Mutational analysis of a minibinder against a MerR family regulator

The target was a putative MerR family transcriptional regulator from Actinomycetes, possibly a single domain of it. The site lay along its C-terminal helix and an adjoining basic patch.

Target sequence: MQNSNFKIGEVVDQTGLSIPTLRHYDNVGLISPSGRSPGGFRLYSEADVRRVLLVRRMKPLGFTLDQMREFLEAAEILHSSDGVQDSDPAQQARSNAKATLADIREETRTRYEKLRKQIAYAEEFLDLVNTLAS

Starting 75-residue minibinder: SPNITLTESQVNQLARLMAILLFIYNELKKNEDDPEARELAARAKKAIGRTYDLLKEAGFTDEEIKAMVYYYENQ

Predicted structure:
């Protein structure tokens, strides 16, 4: 990797999030840039971009900032402990983090399924109204 | 006169539906890299347009539609 420090515009290009959204995440302490340029511009690391990508999908599904923090903490435990497998505390932390990610993955699936049903209901109702009104 | 006639119940259901679809669409459109979010956002957007077209054909103005949708957004 030639450049591991990204300006906010480059993060927009990689993630599809707006500059105001990225600034908001920094302001509320969800995802803060790892560094600053000498001119004070935000500099995001690859790990910061990974964190943005991880939570990008959660906000539209109605997850809270606290749930997003929990998810990011679990993901960090699994990423940072990948080479630490002989310690009982590290094994317990990895187990807890895996359980957290599994719970969030299942909740994500459930929330998508609810949205799919709401849209399907709307489509069926619109088909019915079109038939009766025509 | 309107091009179609809708019952009061149908109008209320359409306005409520539009409020729900707008919320769903606005929440999903920022994650269109996900194929499932992209599919659902596109379907919601199309259903919003269909709902709007029906209300317009029934004779409602843009301001009336906005007011009805706003009512259901605050339920």
């Amino acid at each position: 990797m030639q450049n591991s420090n990204f300006k906010i515009g480059e993060v927009v290009d990689q993630t599809g999030l707006s500059i105001p959204t990225l600034r908001h995440y920094d302001n509320v302490g969800l995802i803060s840039p790892s560094g600053r340029s000498p001119g004070g511009f935000r500099l995001y690391s690859e790990a910061d971009v990974r964190r943005v990508l991880l939570v990008r999908r959660m906000k539209p599904l109605g997850f809270t900032l606290d749930q997003m923090r929990e998810f990011l903490e679990a993901a960090e435990i699994l990423h940072s402990s990948d080479g630490v497998q002989d310690s009982d505390p590290a094994q317990q932390a990895r187990s807890n983090a895996k359980a957290t990610l599994a719970d969030i993955r299942e909740e994500t699936r459930t929330r998508y399924e609810k949205l799919r049903k709401q849209i399907a209901y709307a489509e069926e109702f619109l088909d019915l109204v079109n038939t009766l009104a025509s | 006169s309107p091009n179609i006639t809708l019952t009061e119940s149908q109008v209320n259901q359409l306005a409520r539906l539009m409020a729900i679809l707008l919320f769903i669409y606005n929440e999903l459109k920022k994650n269109e890299d996900d194929p499932e979010a992209r599919e659902l956002a596109a379907r919601a957007k199309k259903a919003i347009g269909r709902t709007y077209d029906l209300l317009k054909e029934a004779g409602f103005t843009d301001e009336e539609i906005k007011a009805m949708v706003y009512y259901y957004e605050n339920q």

All structures and binding outcomes here came from computation rather than experiment. Each candidate carried script-chosen mutations in the parent sequence, the best binder up to that point. Residues are the binder's unless assigned to the target.

(1) D33G, E36A and T51R greatly reduced predicted binding. D33 and E36 had formed salt bridges with target R56 and R116, respectively, whereas T51 only grazed the target. No reliable complex emerged, plausibly because those charge pairs were lost.

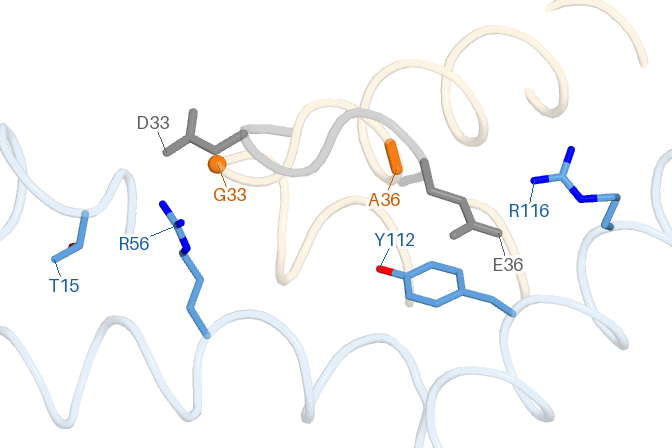
D33G and E36A overlaid on the parent pose near target R56, Y112 and R116, with old side chains gray, new ones orange and target residues blue. Here and below, any dashes link polar atoms that lie close in one sampled model; the text goes by what most predictions agree on, which may be fewer bonds.

(2) With L17P, A37L and A44Q, the candidate was far less likely to bind, by the model, and its placement was uncertain. L17 had rested against target A122 and L126, and the alanines against target Y112 and I119. Proline may have distorted helix 1, or the larger side chains crowded the interface.

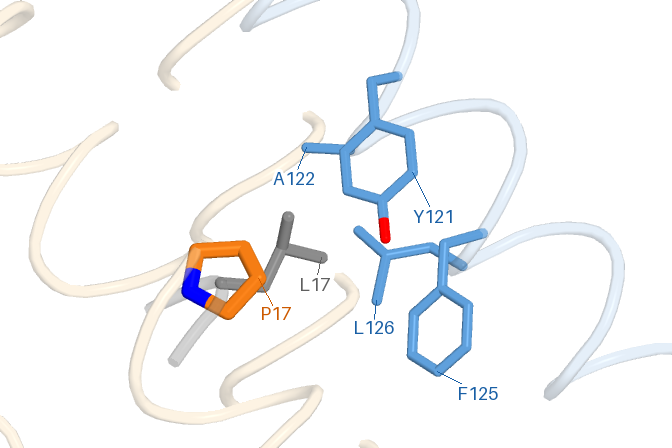
L17P beside target Y121, A122, F125 and L126.

(3) L28S with E36D was expected to give a weaker binder. D36 preserved the contacts with target Y112 and R116, but S28 lost the leucine's nonpolar contact with target L115, making it the likelier cause.

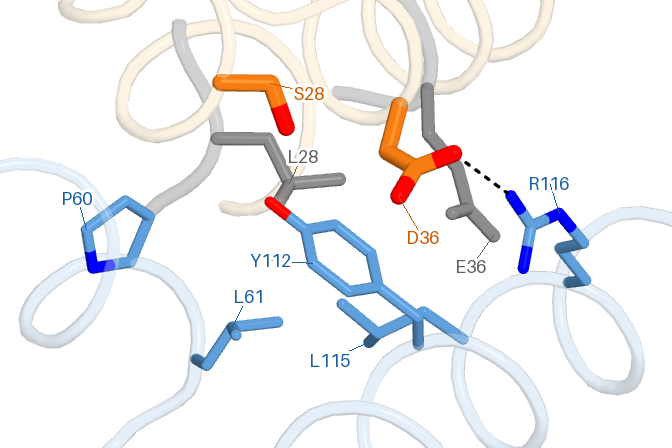
E36D and L28S near target Y112, L115 and R116.

(4) Predicted binding fell sharply with L21Q, L28E and L54F. The leucines had met target A122, L115 and V129, respectively. The candidate could not be placed reliably, perhaps because polar side chains at 21 and 28 suited this nonpolar surface poorly.

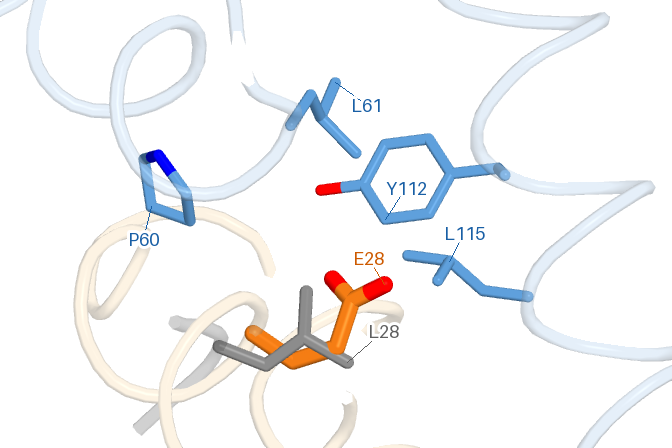
L28E overlaid on the parent pose near target P60, Y112 and L115.

(5) E39D and R50L greatly reduced predicted binding, leaving no dependable pose. E39 had paired with target R116, and R50 with target D127. Aspartate has a shorter reach and leucine no charge, so both salt bridges may have suffered.

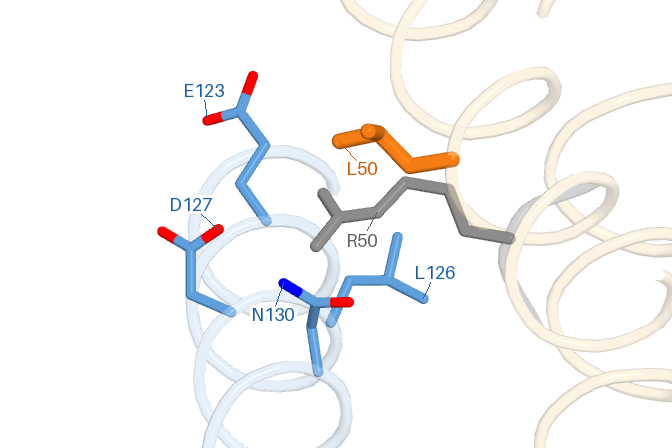
R50L near target E123, L126, D127 and N130.

(6) L17F and I20F improved predicted binding and entered the parent sequence. F17 kept target A122 and exchanged target L126 for Y121 and F125. Whereas I20 had only brushed target Q118, F20 lay against target L115, Q118 and I119. The rings probably covered the helix more fully, although K30 also gained a backbone hydrogen bond to target R56.

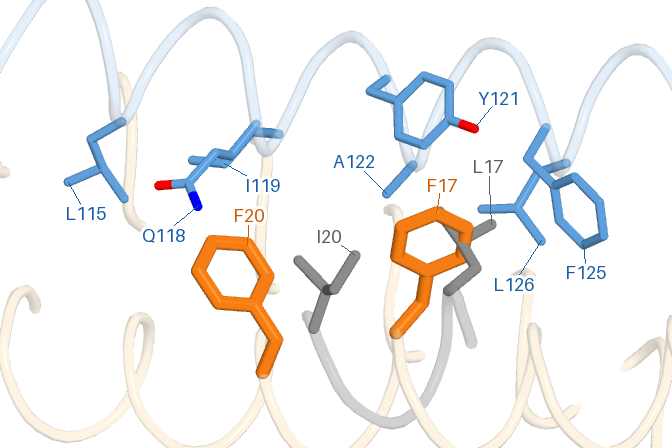
L17F and I20F along target L115, Q118, I119, Y121, A122 and F125.

(7) D34Q, L40H and T51Y made binding much less likely, by the model, and left the pose unresolved. D34 had hydrogen-bonded to target Y112, and L40 had nestled among target Y112, L115, R116 and I119. Polar histidine may have fitted badly there.

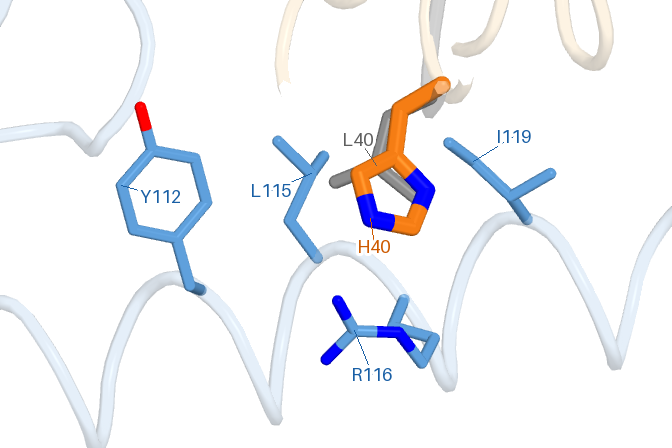
L40H overlaid on the parent pose among target Y112, L115, R116 and I119.

(8) The I24L, A37D, L54V candidate was expected to be a far weaker binder. I24 had contacted target L115, and L54 target V129, while A37 skimmed target Y112. With no trustworthy pose, an unfavorable charge at 37 or lost reach at 54 remained conjecture.

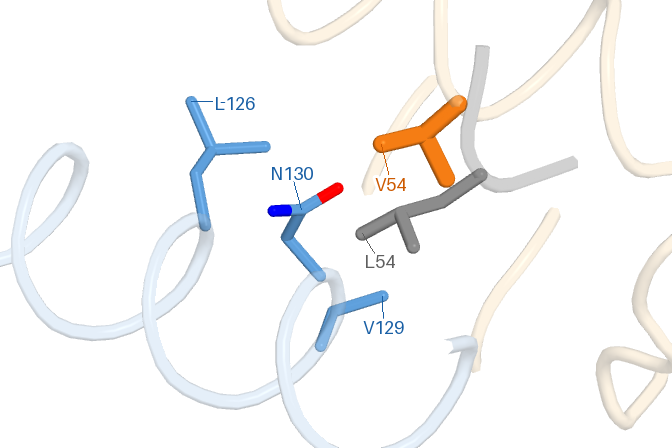
L54V near target L126, V129 and N130.

(9) Q10I, F17L and I24L gave a stronger predicted binder, which became the parent sequence. I10 settled onto target V129, which glutamine had scarcely reached, and L24 added target I119 to its L115 contact. The restored L17 returned to target A122 and L126, and E27 gained a salt bridge with target K59. Broader nonpolar packing plausibly contributed.

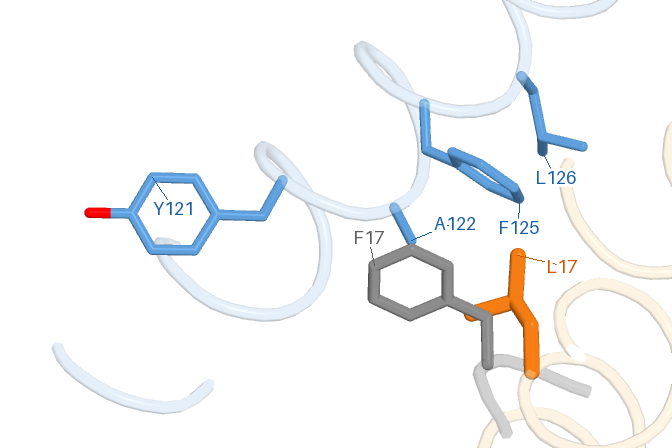
F17L beside target Y121, A122, F125 and L126.

(10) Predicted binding improved with S9E, F23P and Y70E, and all were carried forward. None of these positions touched the target consistently, before or after. N31 regained packing against target R56, but the contacts offered no clear explanation.

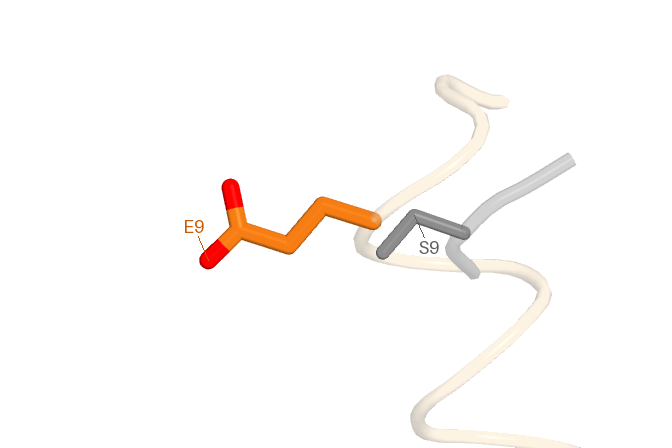
S9E, with no target residue near enough to draw.

(11) E27Q, L40F and L54F reduced predicted binding. F40 kept the leucine's partners, and F54 extended from target V129 to L126 and N130. Neutral Q27 stayed against target K59 and P60 but lost the salt bridge, which may have outweighed the added packing.

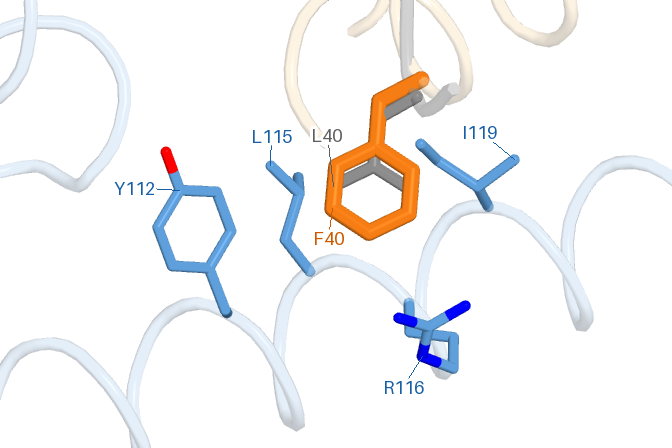
L40F among target Y112, L115, R116 and I119.

(12) A candidate bearing F20M, E27M and L40V was less likely to bind, by the model. M20 largely withdrew from target Q118, and M27 could not form the salt bridge with target K59. V40 seemed too short to fill the space among target Y112, L115, R116 and I119.

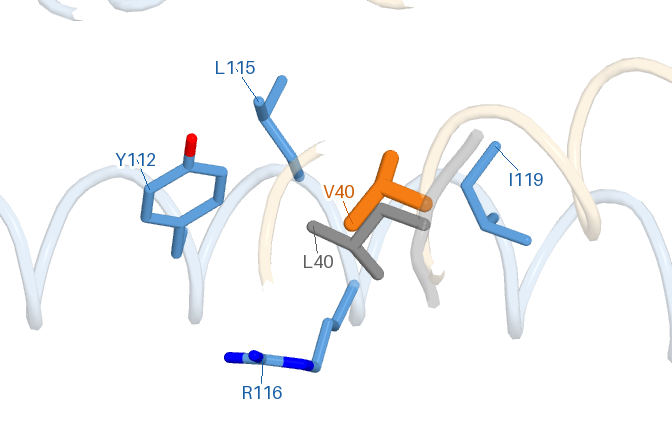
L40V among target Y112, L115, R116 and I119.

(13) I4K and R43K left predicted binding essentially unchanged, and the parent sequence was retained. K4 let go of target A133. K43 lost the salt bridge with target E123 and most contact with target I119, but relief of repulsion from target R116, or new packing by L6 and L54, may have compensated.

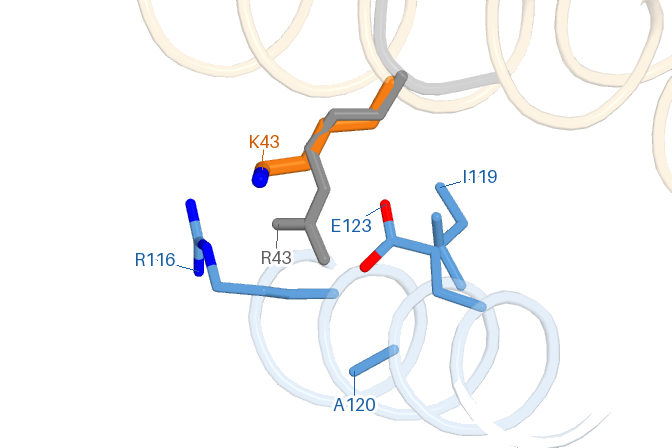
R43K near target R116, I119 and E123.

(14) E27Q and D34F greatly reduced predicted binding. Q27 lost target K59, while F34 still touched target R57 but gave up the salt bridge to it and the hydrogen bond to target Y112. E36 also lost its pairing with target R116. The basic patch appeared to favor acidic partners.

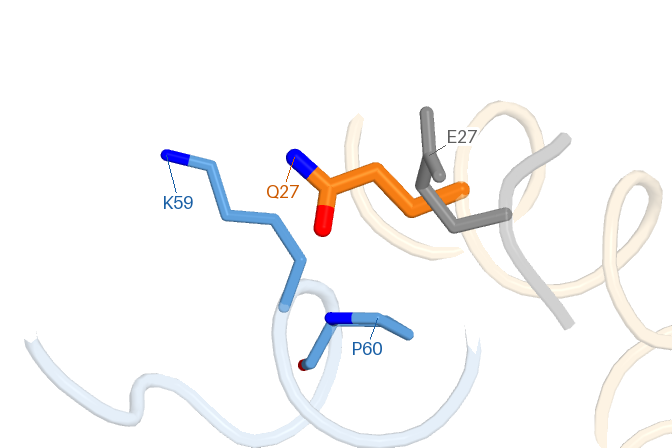
E27Q beside target K59 and P60.

(15) I4L, F20L and R50D yielded a much weaker predicted binder. L4 kept target A133, but L20 hardly reached target Q118. D50 lost the arginine's salt bridge with target D127 and may have repelled that acid instead.

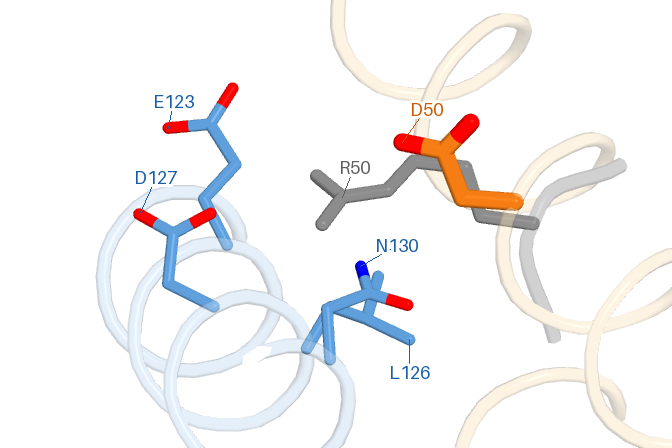
R50D near target E123, L126, D127 and N130.

(16) With F20L, D34Y and R50E, modelled binding was far less likely. Neither L20 nor Y34 held a stable contact, leaving behind target Q118 and target R57 and Y112, respectively. E50 could not pair with target D127, again suggesting that an acid was unsuitable there.

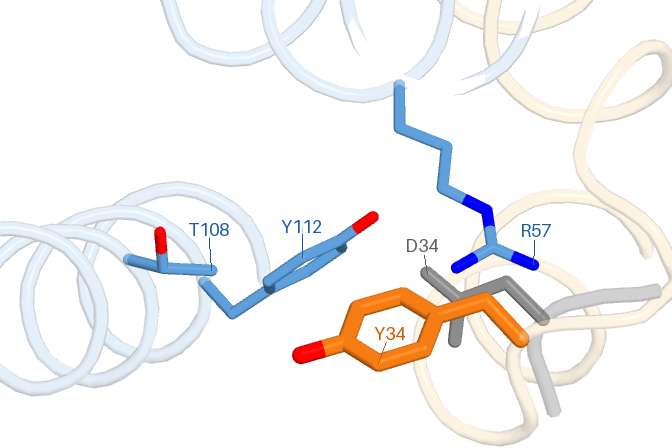
D34Y near target R57, T108 and Y112.

(17) Predicted binding declined with F20L, R43K and L54M. M54 added target L126 and N130, but L20 lost target Q118, and K43 the bridge to target E123. Because R43K had been tolerated in candidate 13, losing the ring at 20 was a plausible cause.

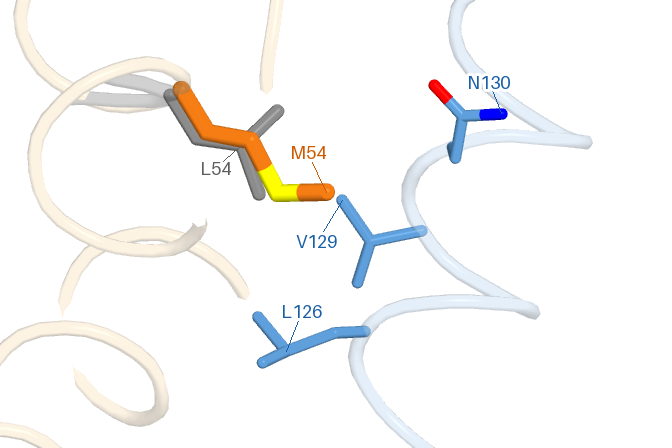
L54M near target L126, V129 and N130.

(18) E27W, D33W and L40W were expected to weaken binding severely. W27 and W33 still touched the basic patch but forfeited salt bridges with target K59, R56 and R57. W40 lost target Y112 and L115, probably through excess bulk.

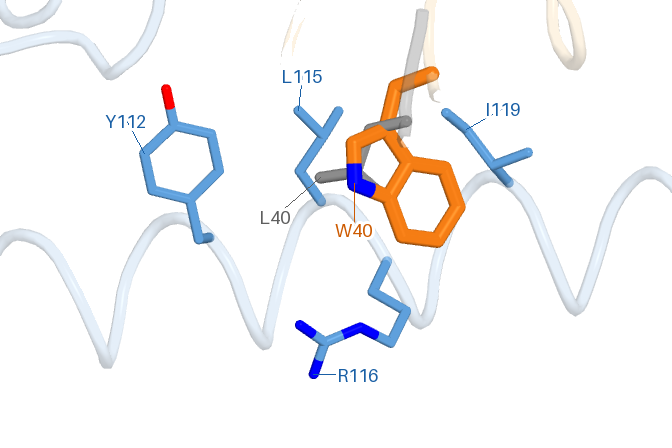
L40W near target Y112, L115, R116 and I119.

(19) V11I and N31H sharply reduced predicted binding. Position 11 made no lasting contact in either form. N31 had hydrogen-bonded to the backbone of target R56 and R57, whereas H31 merely leaned on target P60, and E27 lost target K59. Asparagine probably anchored this loop.

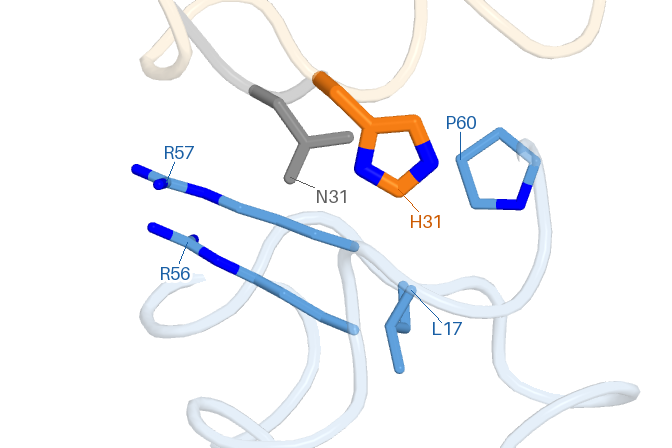
N31H near target R56, R57 and P60.

Candidate 10 was the best overall, with predicted binding greatly improved over the start and a confidently modelled interface. It carried S9E, Q10I, I20F, F23P, I24L and Y70E.

Final sequence: SPNITLTEEIVNQLARLMAFLLPLYNELKKNEDDPEARELAARAKKAIGRTYDLLKEAGFTDEEIKAMVEYYENQ

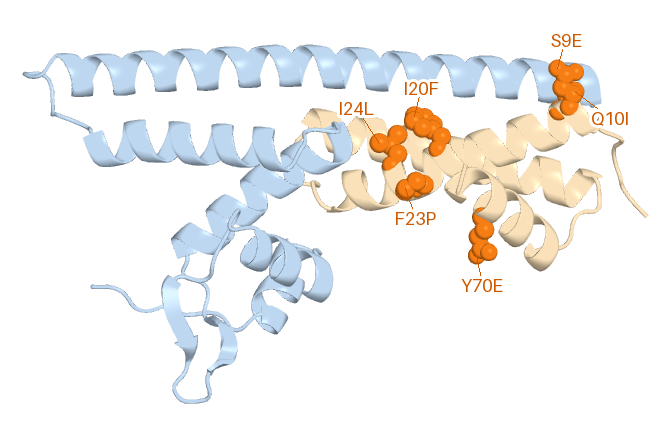
The final complex, with the target pale blue, the binder pale orange and side chains differing from the start as orange spheres.

Because mutations came in groups, individual preferences remained inferences. Along the target's C-terminal helix, the predictions favored nonpolar side chains: I10 and L54 on target V129, L17 on target A122 and L126, aromatic F20 on target Q118, and medium-sized L24 and L40 on target L115 and I119. Around this core they favored complementary charge, with E27, D33 and D34 facing target K59, R56 and R57, E36 and E39 facing target R116, and R50 facing target D127, plus N31 for hydrogen bonds to the target backbone. Positions 4 and 43 tolerated lysine. The predictions disfavored candidates that made the core polar, shrank or enlarged L40, replaced N31, or traded the acids at the basic patch or R50 for neutral or oppositely charged side chains.